# Side-chain swaps in a nanobody against a bacterial anti-sigma factor antagonist

The target is a bacterial anti-sigma factor antagonist, or possibly one domain of it.

Target sequence: MKISEKRITDVVVLNLEGSLMGGPEAVSLNETVNRYLDEKSLKLVLNLQSVERVNSSGLGILIKALTTFKTNGGILKLANVNPNVKNLLVITKLNTILDSYDSVEAAVKSF

Starting nanobody, numbered sequentially: EVQLVESGGGLVQPGGSLRLSCAASGFLSSNSIIGWFRQAPGQEREFVAWILLLSGTEFYSDSAKGRFTISRDNAKNTVYLQMNSLKPEDTGVYFCAKLKVRGALRSGYDSWGQGTQVTVSS

In silico complex, binder last:
């Protein structure tokens, strides 16, 4: 899992690449989210365009990131969720608490 | 292959409590999500709650929030649903199932148990 950052206005865009399966990427994402909260960067988009696979542990990572951000006054949104991941969000009902968008541009504009 | 067996159902008065058990036999990975569902006569199955076994992360339907608690005992390969403040609307057959995560849009719940009847009658 690779994580890269891009900033558009006051919105941080995290580009995730690879598979979200638990393990070391959980630590990296949690540390990154906490750093943004410490610096008061409270608008976050996770770009999932290059995320091919998400398992149950990977889903837990997304939930933890959302929960951490939300309880600290932040807003986390998803962009470019592929059909497999979108189906997983629907069947787990996480689509009811996670806002997703067809593009990073659309997600940024939604703030 | 995992098999799930529900137990703990019964007849209870409104306001009462029941604890349901979902016992797994066979292999159950700690990365598994186990969900509880219910079905009233003539209705579709309705999502109640799920739990991720590894972290204990929980998620609840709106109707379950505040009244129901999902938990797990990984040593016993068992997931529980504690149901408090039961209402007649909670009547139905309760099922547990395992979420199977697949790449090609084939993710879904499987390994459904036989169900356990919960009846809340005034």

All structures and outcomes here are computed rather than measured, with each effect judged by comparing predicted interfaces.

The first step makes two swaps in the nanobody, F59Y and S107R. As a result, much predicted affinity is lost. In the starting design, binder Phe59 in CDR2 lies against target Lys93, Leu94 and Ile97, while Ser107 in CDR3 grazes target Asn87 and Ile91. The variant cannot be placed reliably, so neither the added hydroxyl nor the long, charged arginine can be singled out. The starting design remains the template, the best design so far, on which the next step builds.

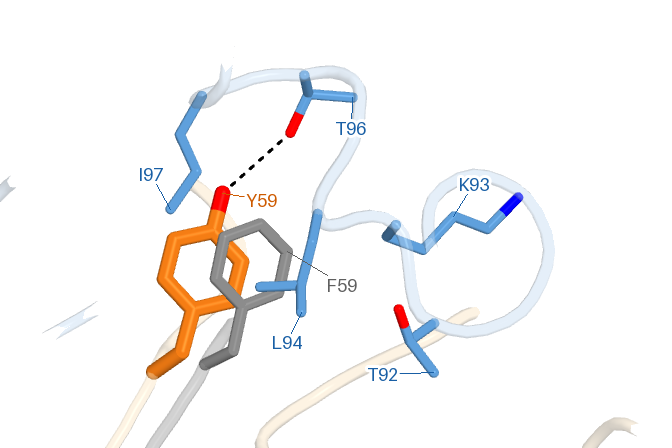
F59Y beside target Thr92, Lys93, Leu94, Thr96 and Ile97, with the old side chain gray, the new one orange and target residues blue. Each close-up shows one of several predicted models, with close polar atoms joined by dashes; the discussion ignores those that don't recur across predictions.

The next swap, L54E in CDR2, improves predicted affinity. Binder Leu54 only brushes target Ser57, whereas Glu54 forms a hydrogen bond with it. A carboxylate can accept a bond that a hydrocarbon side chain cannot, which probably explains the gain. Glu54 enters the template.

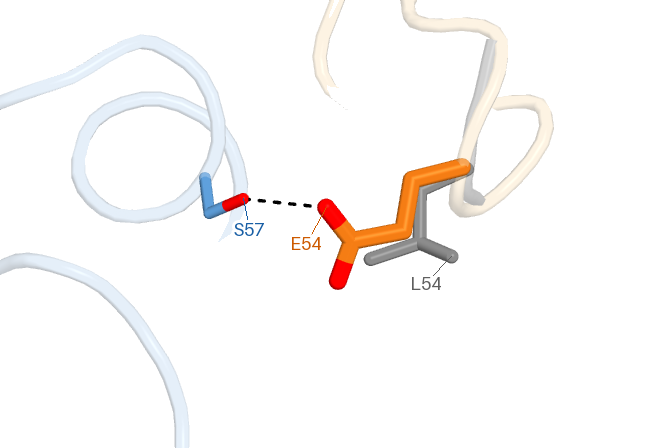
L54E beside target Ser57.

It would seem that E54P with F59Y leaves predicted affinity far lower. No dependable binding mode emerges. Proline lacks the carboxylate that reaches target Ser57 and restricts the loop backbone, while tyrosine brings a polar group toward target Leu94 and Ile97. Either could be costly, and neither is kept.

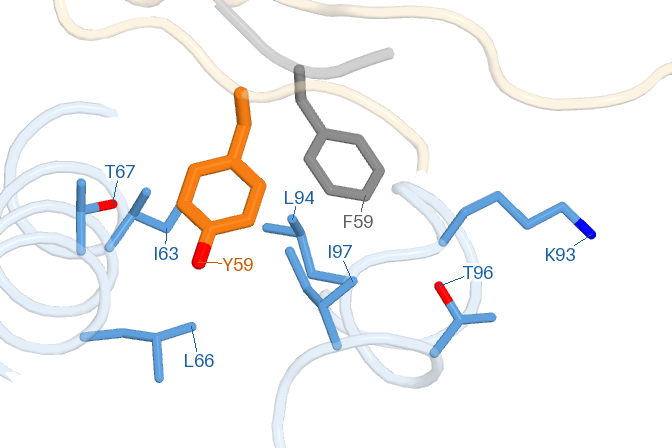
F59Y among target residues including Ile63, Lys93, Leu94 and Ile97.

Here A104S and Y109F, both in CDR3, are examined. Modelled binding is enhanced. Binder Ala104 has only marginal contact with target Asn84, while Ser104 makes a backbone hydrogen bond to it. Binder residue 109 skims target Ile91 with or without its hydroxyl. Elsewhere, binder Leu99 gains contact with target Leu88 and Thr92, and binder Asn31 loses a backbone hydrogen bond to target Ser56. The loop may be settling more snugly, though the credit cannot be divided. Both swaps join the template.

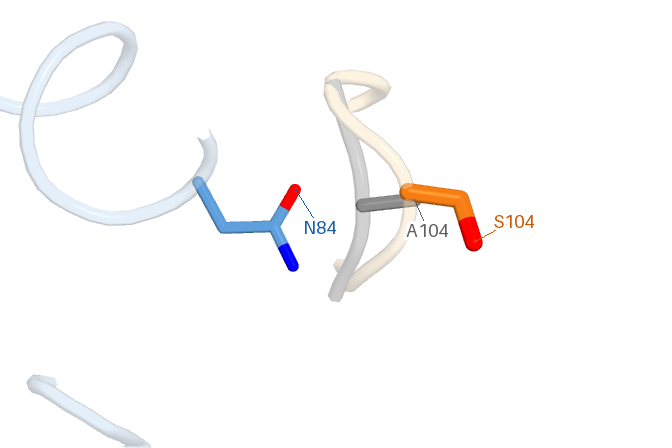
A104S beside target Asn84.

As a result of L52H and G108L, computed affinity falls steeply. In the template, Leu52 rests on target Ser56 and Gly108 just reaches target Ile91. Histidine introduces a polar ring, and leucine adds bulk where there was no side chain, but the variant's placement is too uncertain to show which matters. The template stands.

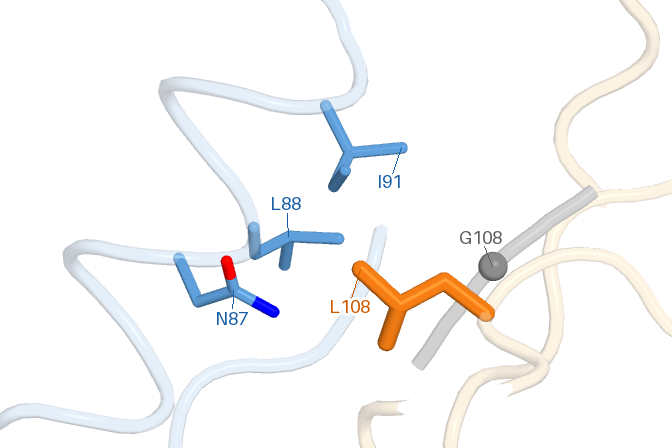
G108L beside target Asn87, Leu88 and Ile91.

Pairing V101L with S107R greatly weakens predicted affinity. Binder Val101 fits against target Asn55 and Leu88, and binder Ser107 also borders Leu88. Enlarging both might crowd that part of the surface, although there is no trustworthy model of the complex to confirm it. Both swaps are dropped.

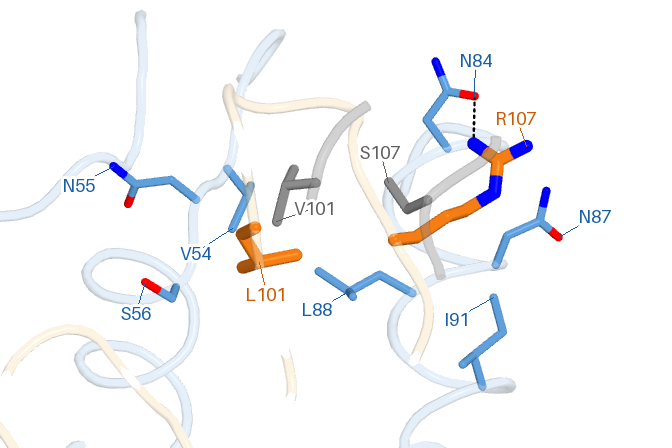
V101L and S107R with target residues including Asn55, Asn87, Leu88 and Ile91.

It would seem that S107Y alone leaves predicted affinity lower. Unlike the lightly engaged serine, Tyr107 hydrogen bonds to the backbone of target Val54, makes a backbone hydrogen bond to target Asn87 and leans on target Leu88. However, binder Val101 loses its hold on target Asn55 and Leu88, and binder Leu99 parts from target Thr92. The ring appears to displace packing worth more than its own new contacts. The template keeps Ser107.

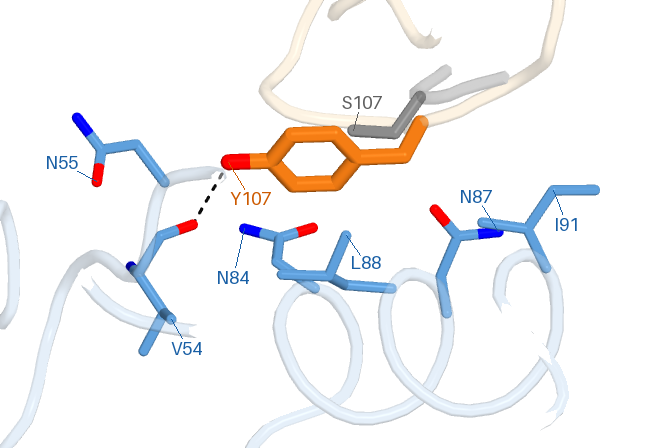
S107Y with target residues including Val54, Asn55, Asn87 and Leu88.

Here S107R is examined by itself. Modelled binding is sharply diminished. Arg107 finds no stable partner, where serine lightly meets target Asn87, Leu88 and Ile91. Binder Val101 and Phe109 gain contact with target Ser56 and Ile91 respectively, but binder Ile33 leaves Ser56, and binder Leu99 leaves target Leu88 and Thr92. As with tyrosine, a larger residue seems to unseat its neighbors. Arginine is not kept, and it may account for much of the loss in the earlier pairs containing it.

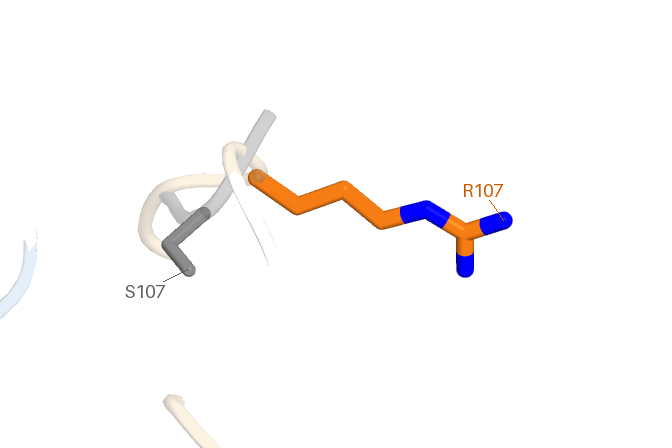
S107R, with the old binder laid onto the new pose and no target residue near enough to draw.

As a result of F59W and S107I, much computed affinity is lost. Tryptophan enlarges the ring facing target Lys93, Leu94 and Ile97, and isoleucine puts a branched hydrocarbon in place of the small serine. Crowding at either site is plausible, but the binding geometry is unresolved. The template is unchanged.

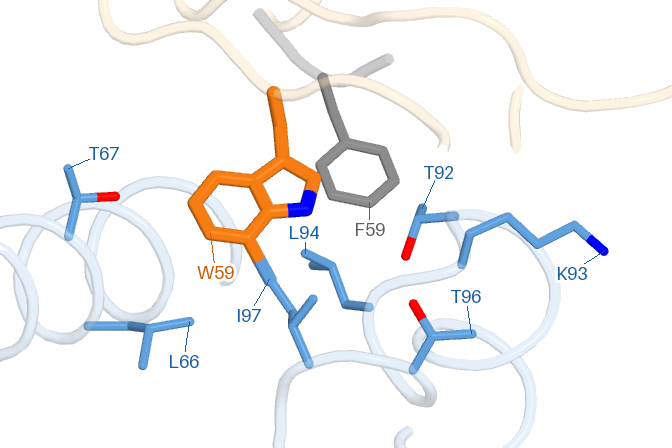
F59W among target residues including Leu66, Lys93, Leu94 and Ile97.

The pair F59Y and S107R, now applied to the current template, greatly weakens predicted affinity. The residues replaced have much the same contacts as at the start, and again the variant finds no convincing position. The swaps adopted since then do not rescue the pair, which is set aside.

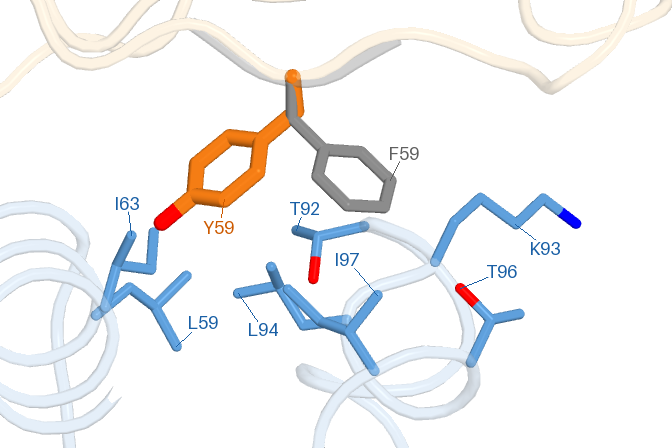
F59Y, with the variant laid onto the earlier design's pose, near target residues including Ile63, Lys93, Leu94 and Ile97.

It would seem that L105M with S107R leaves modelled affinity far lower. Binder Leu105 sits against target Pro83 and Asn84, with a backbone hydrogen bond to the latter. Met105 makes only glancing contact with target Asn84 and Asn87, as Arg107 does with target Ile91. Binder Phe109 closes onto Ile91, but binder Leu99 loses target Leu88 and Thr92. These two shifts also occur with arginine alone, so methionine's share of the loss is unclear. Neither swap is retained.

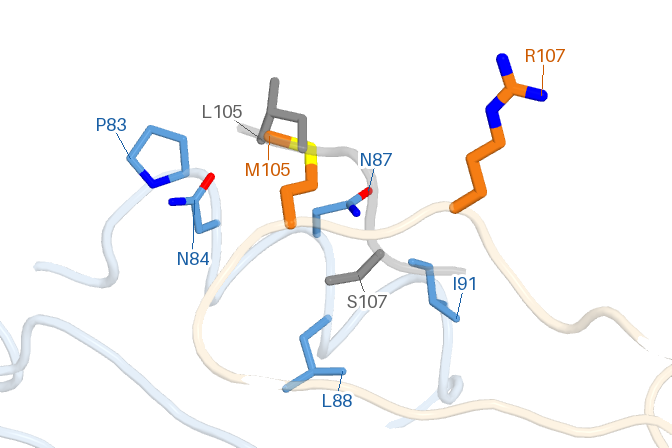
L105M and S107R with target Pro83, Asn84, Asn87, Leu88 and Ile91.

Here N31E and L99V are examined. Predicted binding is severely diminished, and no reliable arrangement remains. Binder Asn31 in CDR1 hovers by target Asn55, Ser56 and Ser57, while binder Leu99 spans target Leu88, Ile91 and Thr92. Valine may not match leucine's fit to this largely nonpolar patch, or the new charge may be unwelcome. The template stays.

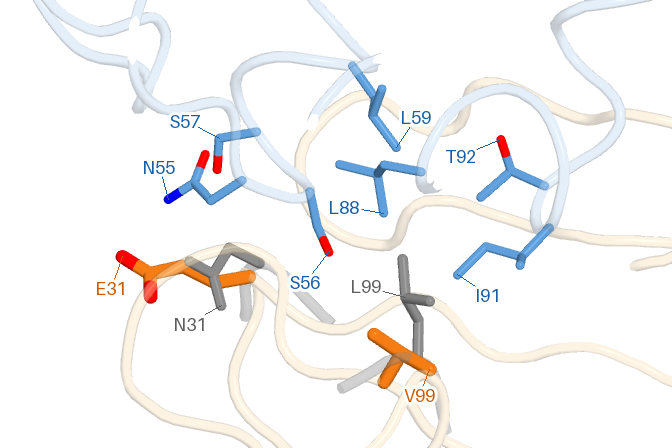
L99V and N31E, with the variant laid onto the earlier design's pose, near target residues including Ser56, Ser57, Leu88 and Ile91.

As a result of S104Q and G108Q, predicted affinity is gained. Gln104 gives up the backbone hydrogen bond to target Asn84, and Gln108, like the glycine, scarcely meets target Ile91. Binder Arg106 gains contact with target Asn87, while binder Leu105 loses its packing against target Pro83 and Asn84. These contacts do not readily explain the improvement. Both glutamines pass into the template.

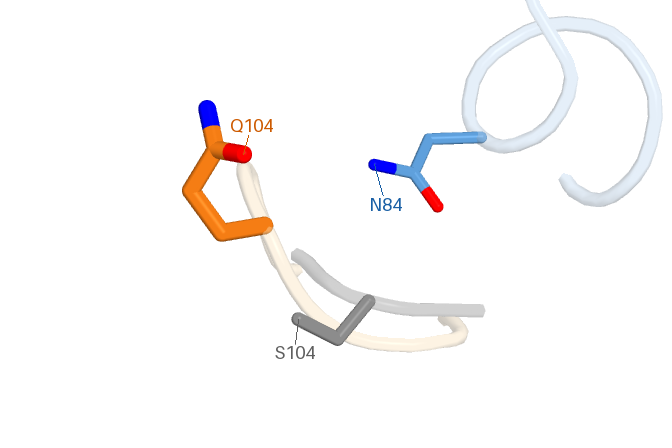
S104Q beside target Asn84.

Combining N31Q with L99Y greatly weakens computed affinity and leaves the complex poorly defined. Glutamine lengthens an amide only loosely associated with target Asn55, Ser56 and Ser57. Tyrosine sets a large, rigid ring where leucine fits target Leu88, Ile91 and Thr92. That looks the more disruptive change, but it is not isolated. Both are discarded.

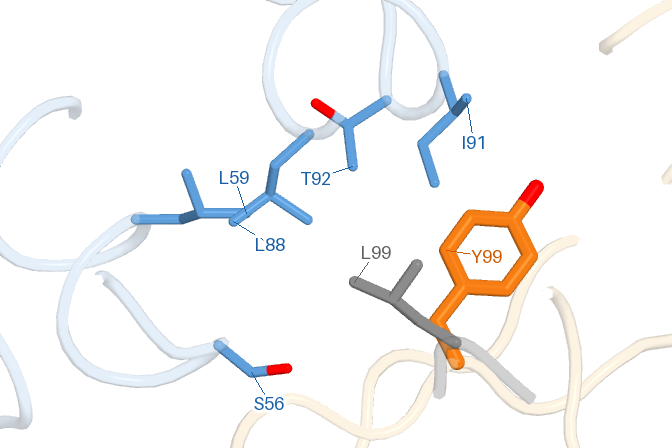
L99Y, with the variant laid onto the earlier design's pose, near target Ser56, Leu59, Leu88, Ile91 and Thr92.

It would seem that E54Q with F59D leaves predicted affinity far lower. Glutamine could in principle preserve the hydrogen bond to target Ser57. Aspartate, however, removes the ring covering target Lys93, Leu94 and Ile97, and a charge is costly to bury against hydrocarbon. Without a dependable structure, this remains an inference. The template holds.

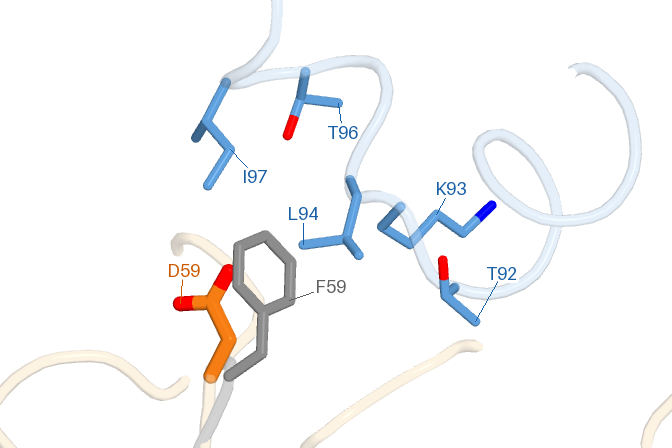
F59D, with the variant laid onto the earlier design's pose, near target residues including Lys93, Leu94 and Ile97.

Here Q108Y is examined. Modelled binding is greatly diminished by it. Binder Gln108 has only slight contact with target Ile91, yet the tyrosine variant cannot be positioned with any assurance. Lost contacts hardly explain this, and the site may simply tolerate glycine or a flexible polar chain better than a bulky, more hydrophobic one. Gln108 stays.

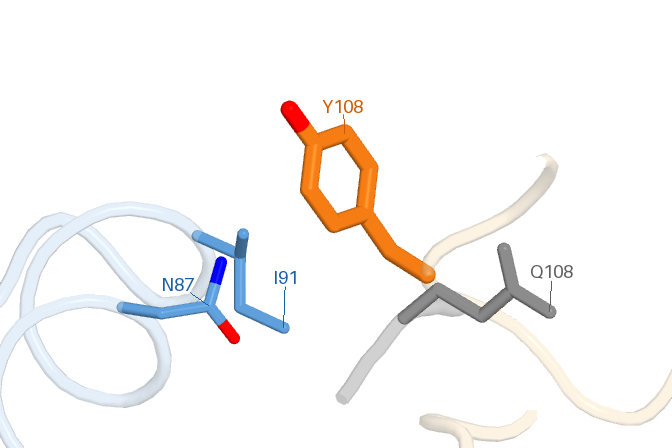
Q108Y, with the variant laid onto the earlier design's pose, near target Asn87 and Ile91.

As a result of E54Y and L99W, much predicted affinity is lost. Tyrosine replaces the carboxylate bonded to target Ser57, and tryptophan may be too large for leucine's place against target Leu88, Ile91 and Thr92. The variant's own contacts are uncertain, and neither swap is adopted.

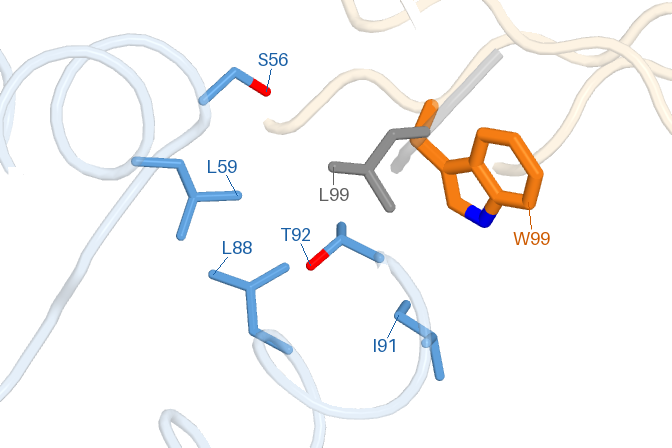
L99W, with the variant laid onto the earlier design's pose, near target Ser56, Leu59, Leu88, Ile91 and Thr92.

The best design of the series carries L54E, A104Q, G108Q and Y109F. It ranks far above the start in predicted binding, and its interface is modelled with confidence.

Its sequence: EVQLVESGGGLVQPGGSLRLSCAASGFLSSNSIIGWFRQAPGQEREFVAWILLESGTEFYSDSAKGRFTISRDNAKNTVYLQMNSLKPEDTGVYFCAKLKVRGQLRSQFDSWGQGTQVTVSS

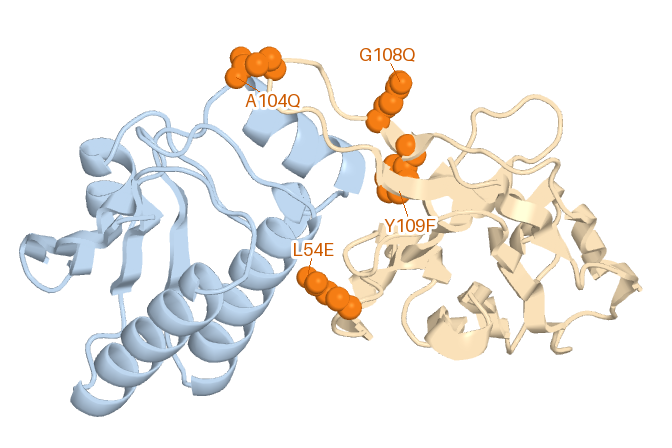
The whole final complex, with the target pale blue, the binder pale orange and side chains that differ from the start as orange spheres.

The predictions favor a binder that covers the target's nonpolar helical surface with closely fitted side chains. Binder Trp50 lies against target Ile63, Thr92 and Leu94 and hydrogen bonds to the Thr92 backbone. Binder Phe47 and Thr57 meet target Lys93 and Ile63 respectively, and binder Ile33 and Leu52 meet target Ser56. Of these, only Leu52 is varied. The favored designs also keep phenylalanine at 59 against target Lys93, Leu94 and Ile97, leucine at 99 against target Leu88, Ile91 and Thr92, and valine at 101 against target Asn55 and Leu88.

Around this core, the predictions favor polar partners: glutamate at 54 for target Ser57, and a CDR3 in which Gly103 and Ser107 make backbone hydrogen bonds to target Asn84 and Asn87 respectively, with Arg106 resting on Asn87. Binder Gln104, Gln108 and Phe109 are supported only as members of paired swaps.

The clearest things to avoid are arginine or tyrosine in place of the binder's small Ser107, and tyrosine at 108. Every replacement of binder Phe59 or Leu99 also fares poorly, though always alongside another swap. In these models, a lightly engaged position does not necessarily have room for a larger residue.